# Fitting an antibody to dodecin

An arginine stands on one of the strands of bacterial dodecin, a long, positively charged side chain at a site rich in valines and isoleucines. Here we follow variants of an antibody Fv modelled against that site.

Dodecin, the target: MHATNANKHQDVIRIVASSTKSFDDAVRNGISQILQGPHHDNLRFTNYEVVGFQGTIKHDDNKCEVMLFQVVMEAAGDHIQQPT

The starting Fv: VH: EVQLLESGGGLVQPGGSLRLSCAASGFTVSSNYMSWVRQAPGKGLEWVSSIYYHSGYTYYADSVKGRFTISRDNSKNTLYLQMNSLRAEDTAVYYCAREEDEAFWWKQEDPVWGQGTTVTVSS VL: QAVLTQPASLSASPGASASLTCTLRSGINVGNYYIYWYQQKPGSPPQYLLRYFLDFDKQQGSGVPSRFSGSKDASANAGILLISGLQSEDEADYYCMISNQSKYVFGGGTKLTVL

This is the structural model for those sequences.
Amino acid sequence: MHATNANKHQDVIRIVASSTKSFDDAVRNGISQILQGPHHDNLRFTNYEVVGFQGTIKHDDNKCEVMLFQVVMEAAGDHIQQPT
Amino acid sequence: EVQLLESGGGLVQPGGSLRLSCAASGFTVSSNYMSWVRQAPGKGLEWVSSIYYHSGYTYYADSVKGRFTISRDNSKNTLYLQMNSLRAEDTAVYYCAREEDEAFWWKQEDPVWGQGTTVTVSS
Amino acid sequence: QAVLTQPASLSASPGASASLTCTLRSGINVGNYYIYWYQQKPGSPPQYLLRYFLDFDKQQGSGVPSRFSGSKDASANAGILLISGLQSEDEADYYCMISNQSKYVFGGGTKLTVL
């Protein structure tokens, strides 16, 4: 489910987060990326949504291995700065 | 076959407004991640704004937030950038671009850029 | 603090290789991002070259020669564009780009001179 644009004071952050370990780790990496990004000093995040799962598979001979776990994530950031 | 054609640039005074248009062919604007990127004379590339497919989510660089509005008209397959309260530092060539979405469905398509339209903001 | 840092200029001889770097700011891990590369010649719009995430998750732009390739240097926190077998036509400005939290960020660009 995608975040809606009906709430004019929210910025929706959408990223593709990755891990070589698991989808759970990819989610944690995504949260870290959102929180540590350079443009969100005036935003507060309380909720996120995973809107997609994807990854990369290596297929050698009779062996198939998941090489990369990726999640498509969305989070809405509420502005907490005083009005301009 | 995939093409983007910007128009609507021109000379405008500070505080004025312009609307840029980007006509797309060979693909559907409403199904793609579309952006405006600008380049001031003799300077590098600066991302300005993007609009995400059907949901209508919009994103803006801090330098233009509150002054510029990205939109699209699906019936005309056209992307727009409404630019208000223009400043001298907004002087640039403005490019329309189809960006790759890193999600599975879209990551196989090349980014595509138009030829640009020039905006000059001076007194 | 710039999000992406590129050297302003780089020179290399015809037939040699050029290694163009795109360094991410401390706290932003290059391993988490697709690194996009664009070439721009004077008077022309930028042209997409390639993107790189990992060796098994990368993509060459349509019509881009195989002598252009992407990689990452994790210890330097940088994306790398390697151009081998340099030709005079490779003289151009090169930009890297990432998507950072649904916003796009370009590096400042590197002017490559082939002499």

All structures and outcomes here come from computation, not from experiment. Antibody residues carry H: or L: for the heavy or light chain and are numbered sequentially along each. Residues without a prefix, such as that arginine, R14, are dodecin's. Each variant is made from and compared with the current lead, initially the starting Fv.

## The light-chain loops and the strand around R14

Q: Is binding lost with L:F56I + L:N100W?

A: Yes, predicted binding declines. In the lead, L:F56 rests against T56 and M67, and L:N100 against P38. Isoleucine may cover less surface than the ring, or tryptophan may crowd the proline, but the variant has no reliable pose to check. Both mutations are dropped.

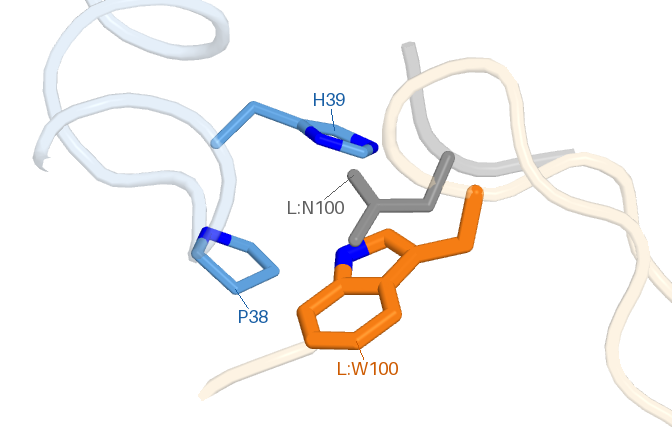
L:N100W near P38 and H39, with the old side chain gray, the new one orange and dodecin's residues blue. In every panel, a dashed line is a polar contact in that particular model; some don't hold up in repeat predictions, and the text doesn't count them.

Q: Would H:Y57I + L:D57I make the binder better?

A: Probably not; it looks worse in the model, so the lead stays. H:Y57 lies against V12, while L:D57 only grazes T56, L68 and Q70. Losing the tyrosine's packing is a plausible cost, though the new contacts are uncertain.

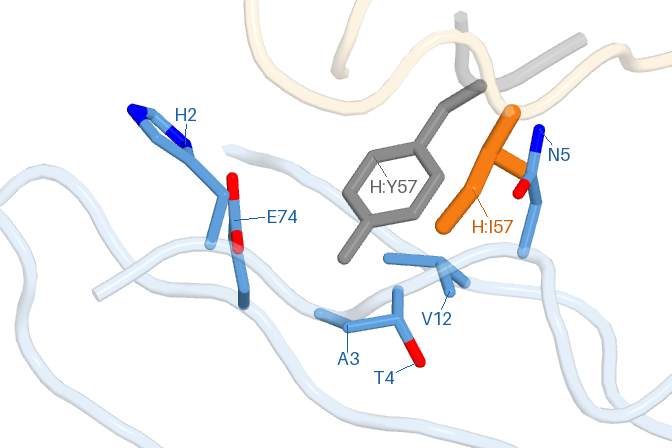
H:Y57I laid onto the lead's pose, near dodecin's H2, V12 and E74.

Q: Is H:Y53W + L:Y34W harmful or helpful to the complex with dodecin?

A: Harmful, by prediction, and the pair is set aside. H:Y53 has no consistent contact, but L:Y34 hydrogen-bonds to Q70. Tryptophan is bulkier and lacks the hydroxyl, so it may break that bond; the modelled complex is too uncertain to tell.

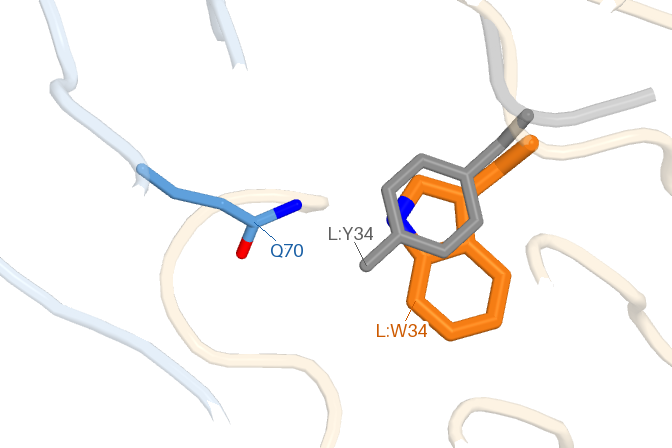
L:Y34W beside dodecin's Q70.

Q: Does H:Y52Q + L:I28L make this Fv a weaker binder?

A: No, predicted binding is about the same, and the lead stands. H:Y52 lies against R14, whereas glutamine only brushes R14 and E74. The leucine trades P38 for Q36, and L:Q101 gains a backbone hydrogen bond to H39. Losses and gains may cancel.

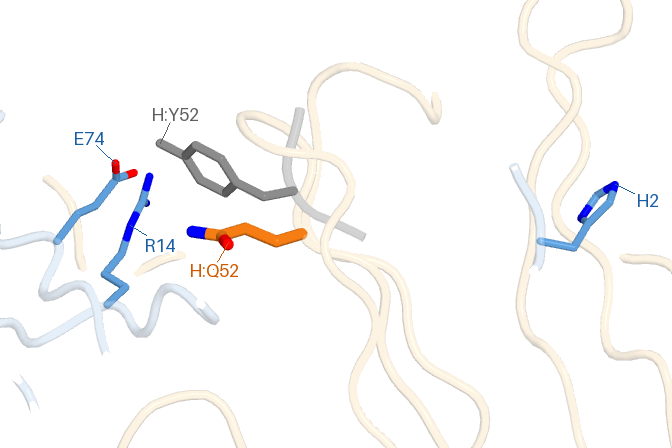
H:Y52Q with dodecin's H2, R14 and E74.

## The heavy-chain loops and the valine patch

Q: True or false: with H:A103T + L:F56I, the Fv no longer binds as well as the current lead.

A: True; it is predicted to bind less well, and is not kept. Threonine brings a hydroxyl to where H:A103 meets the nonpolar V72, and isoleucine again removes the ring from T56 and M67. Either could hurt, and no dependable structure separates them.

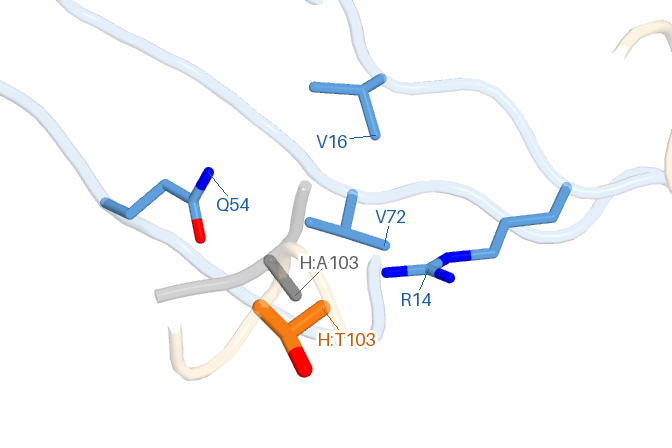
H:A103T among dodecin's R14, V16, Q54 and V72.

Q: Tell me whether H:Y52L + H:A103L affects how the Fv binds dodecin.

A: It seems to: predicted binding improves. H:L52 still lies against R14, and H:L103 reaches V51 as well as V72, suggesting that leucine fills hydrophobic space alanine leaves empty. The pose also shifts. H:E102 gains a salt bridge with R14, L:D57 settles against T56 and L:Q101 bonds to H39, while H:Y59 and L:L54 lose their packing with V12 and L68. Both mutations enter the new lead.

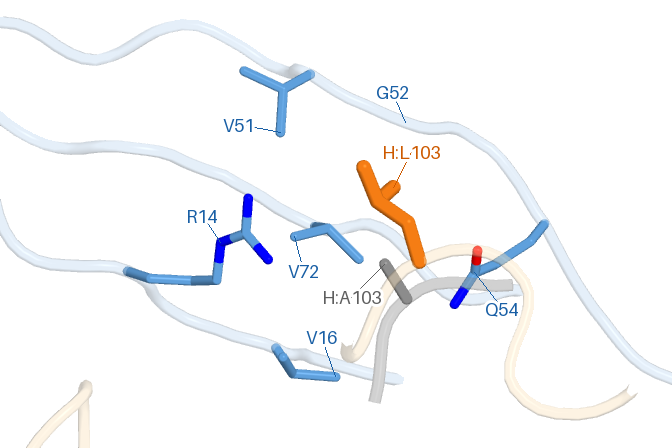
H:A103L with dodecin's V16, V51, Q54 and V72.

Q: Is binding lost with H:L103V + L:K103A?

A: Yes, predicted binding declines sharply, so the lead holds. H:L103 spans V51 and V72, and L:K103 leans on P38 and H39. Both replacements are shorter and may not reach, although the model cannot place this variant reliably.

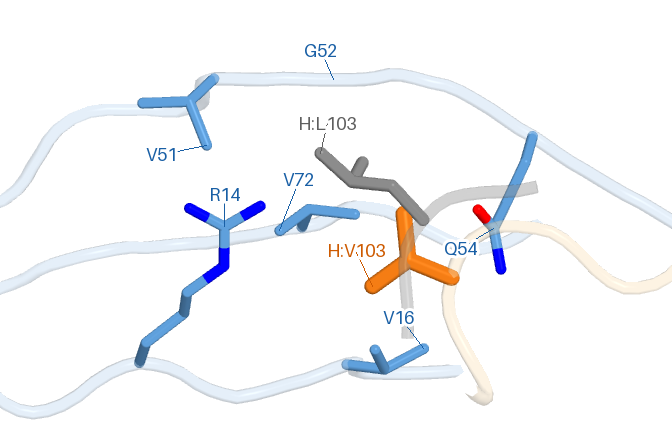
H:L103V near dodecin's V16, V51 and V72.

Q: Would H:Y57F + H:D101T make the binder better?

A: Probably not; it looks far worse in the prediction and is discarded. H:Y57, which touches A3 and V12, loses its hydroxyl, and H:D101 loses the charge it pairs with R14. The charge seems the likelier cost, but that is an inference without a trustworthy pose.

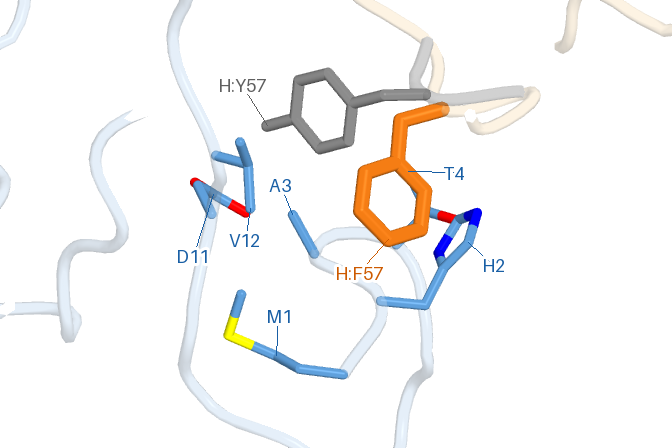
H:Y57F laid onto the lead's pose, near dodecin's A3, D11 and V12.

## The charged side chains: E49, E74 and R14

Q: Is H:S55R + H:F104N harmful or helpful to the complex?

A: Helpful, the model predicts. H:S55 scarcely reaches E74, whereas the long, positive arginine forms salt bridges with E49 and E74, which probably explains the gain. H:N104 keeps the backbone hydrogen bond to Q54 that phenylalanine makes, while H:L52 slips off R14. This variant becomes the current lead.

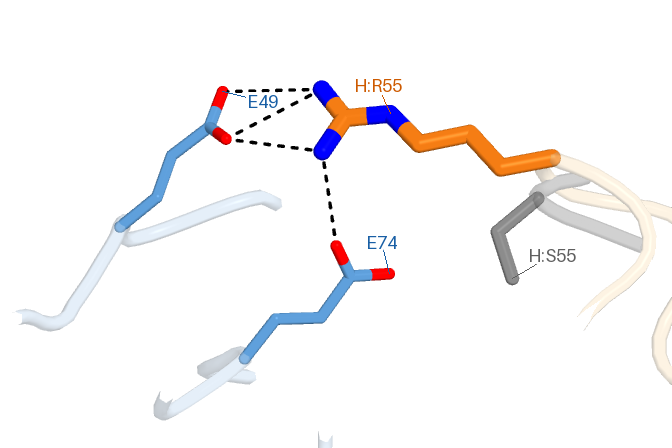
H:S55R with dodecin's E49 and E74.

Q: Does H:Y33D + H:L52F make this Fv a weaker binder?

A: No, a stronger one by prediction, and both mutations carry forward. H:Y33 touches and hydrogen-bonds to R14; aspartate makes a salt bridge instead. H:F52 restores the packing on R14, plausibly because a flat ring suits arginine's flat charged tip.

Elsewhere, L:N32 gains a hydrogen bond to Q36. In exchange, H:D101 loses its salt bridge with R14, H:N104 its bond to Q54 and H:W105 its contact with T56.

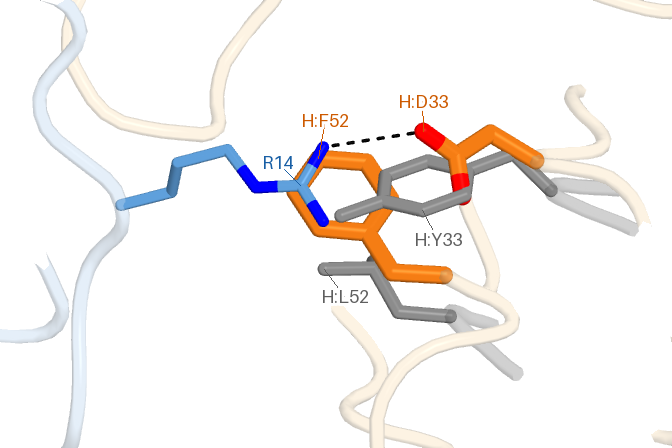
H:Y33D + H:L52F around dodecin's R14.

## The strand face and its rim

Q: True or false: with H:L103S + L:I28Q, the Fv no longer binds as well as the current lead.

A: True; it is expected to bind far less well, and the lead is unchanged. Serine touches V72 but gives up V51, and a small polar group probably suits these valines poorly. L:Q28 hydrogen-bonds to the backbone of Q36, a residue the isoleucine only skims, but L:N29 loses its own bond to Q36.

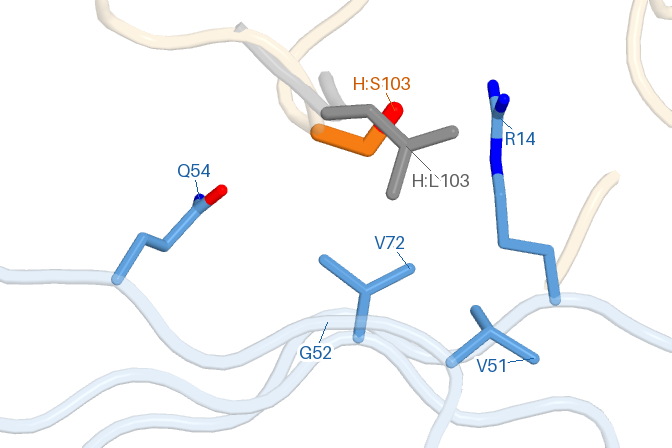
H:L103S with dodecin's V51, G52 and V72.

Q: Tell me whether H:Y57N + L:D57I affects binding.

A: It seems to: computed binding weakens greatly, and neither mutation is kept. H:Y57 covers dodecin's H2, V12 and E74, while asparagine makes only glancing contact with V12 and E74. L:I57 meets T56 and L68 as the aspartate does, so suspicion falls on the missing ring. Other contacts change too: H:W105 gains Q54, for example, and L:F56 loses L68.

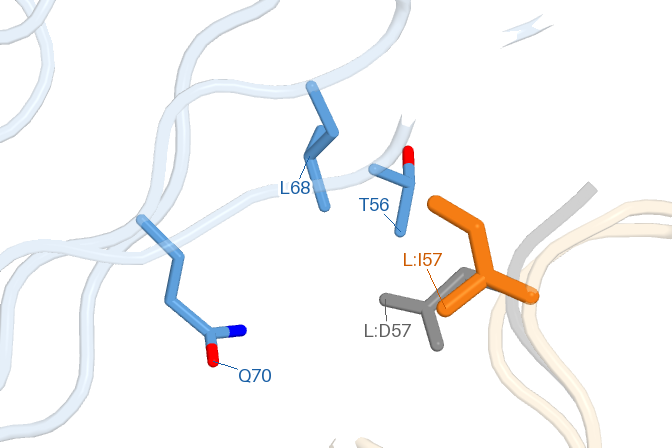
L:D57I beside dodecin's T56, L68 and Q70.

Q: Is binding lost with H:R55N + H:Y59R?

A: Yes, modelled binding falls steeply, and the lead remains. Asparagine offers a hydrogen bond to E74 in place of the salt bridges with E49 and E74. H:R59 preserves the tyrosine's bond to the V12 backbone, which points to the charge of H:R55 as the main loss. The pose also shifts, and L:Q101 lets go of P38 and H39.

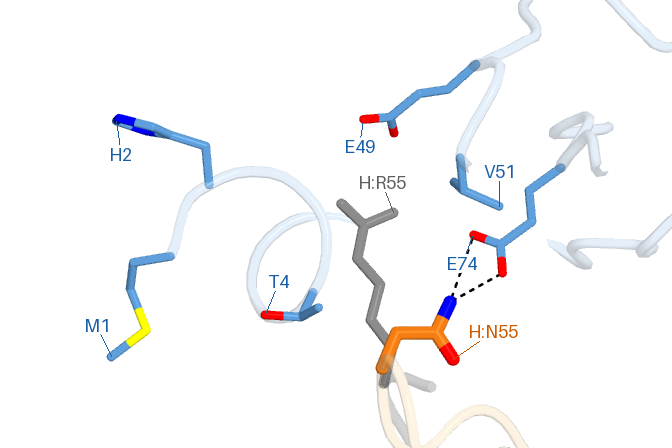
H:R55N with dodecin's E49, V51 and E74.

Q: Would H:Y59L + L:N29Y make the binder better?

A: Probably not; its predicted binding is far worse, so it is dropped. Leucine's side chain cannot replace the hydrogen bond from H:Y59 to the V12 backbone. L:N29 has a backbone hydrogen bond with Q36, whereas L:Y29 finds no lasting partner. L:Q101 again loses P38 and H39. Any of these losses may contribute.

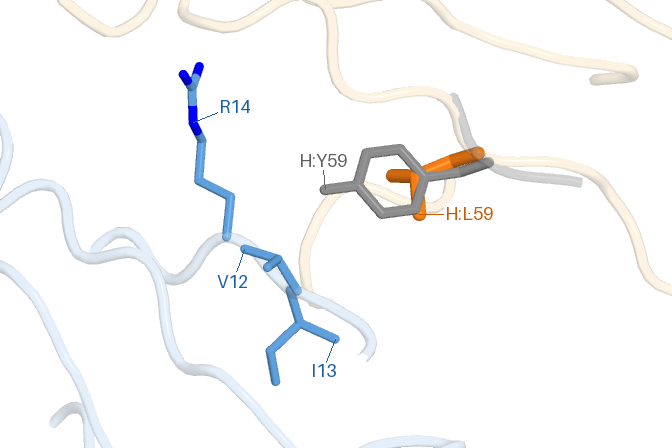
H:Y59L along dodecin's V12, I13 and R14.

Q: Is H:R55D + L:F56H harmful or helpful to the complex?

A: Very harmful, according to the prediction, and the lead stays. Aspartate puts a negative charge where H:R55 pairs with E49 and E74, so repulsion is likely. Histidine is more polar than L:F56, which sits on the hydrophobic M67 and L68. No reliable pose emerges to confirm either idea.

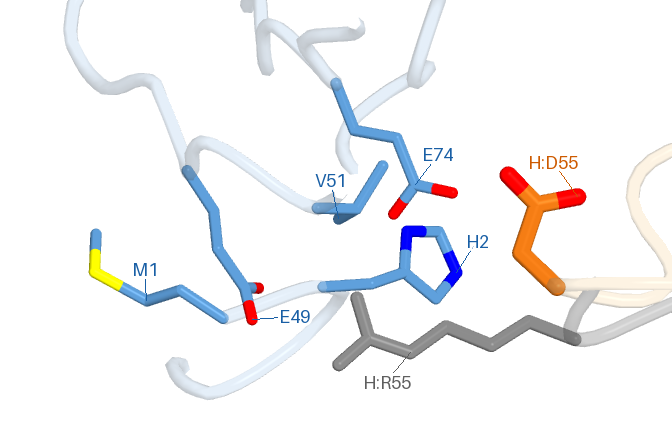
H:R55D laid onto the lead's pose, near dodecin's E49, V51 and E74.

## The whole interface

The best design overall is the starting Fv with H:Y33D + H:Y52F + H:S55R + H:A103L + H:F104N. It is predicted to bind far better than the start, and its interface is modelled with confidence.

Its sequence: VH: EVQLLESGGGLVQPGGSLRLSCAASGFTVSSNDMSWVRQAPGKGLEWVSSIFYHRGYTYYADSVKGRFTISRDNSKNTLYLQMNSLRAEDTAVYYCAREEDELNWWKQEDPVWGQGTTVTVSS VL: QAVLTQPASLSASPGASASLTCTLRSGINVGNYYIYWYQQKPGSPPQYLLRYFLDFDKQQGSGVPSRFSGSKDASANAGILLISGLQSEDEADYYCMISNQSKYVFGGGTKLTVL

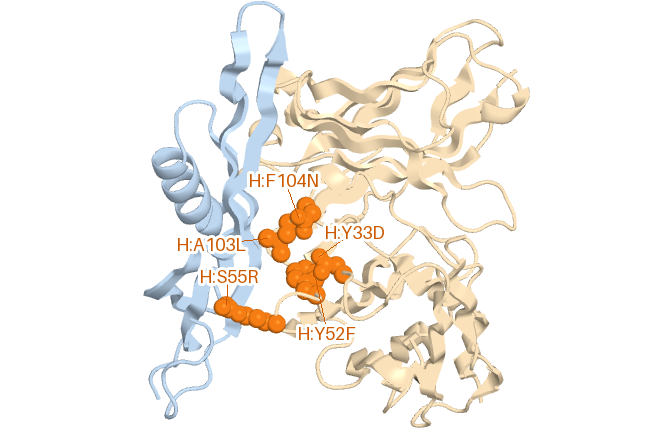
The final complex, with dodecin pale blue, the Fv pale orange and the side chains that differ from the start as orange spheres.

What does dodecin want from a binder? The mutations come in pairs, so lessons about single positions are inferences.

The predictions favor surrounding R14 with acids and a ring, here H:D33, H:E102 and H:F52, although that last position also tolerates glutamine and leucine in earlier variants. They favor a long positive side chain, H:R55, facing E49 and E74, and a hydrophobic one, H:L103, long enough to span V51 and V72. Around these, they favor keeping the aromatics: H:Y57 and H:Y59 by V12, L:Y34 at Q70, and L:F56 on M67 and L68.

They argue against neutral or acidic replacements for H:R55, short or polar replacements for H:L103, and trading away those surrounding rings.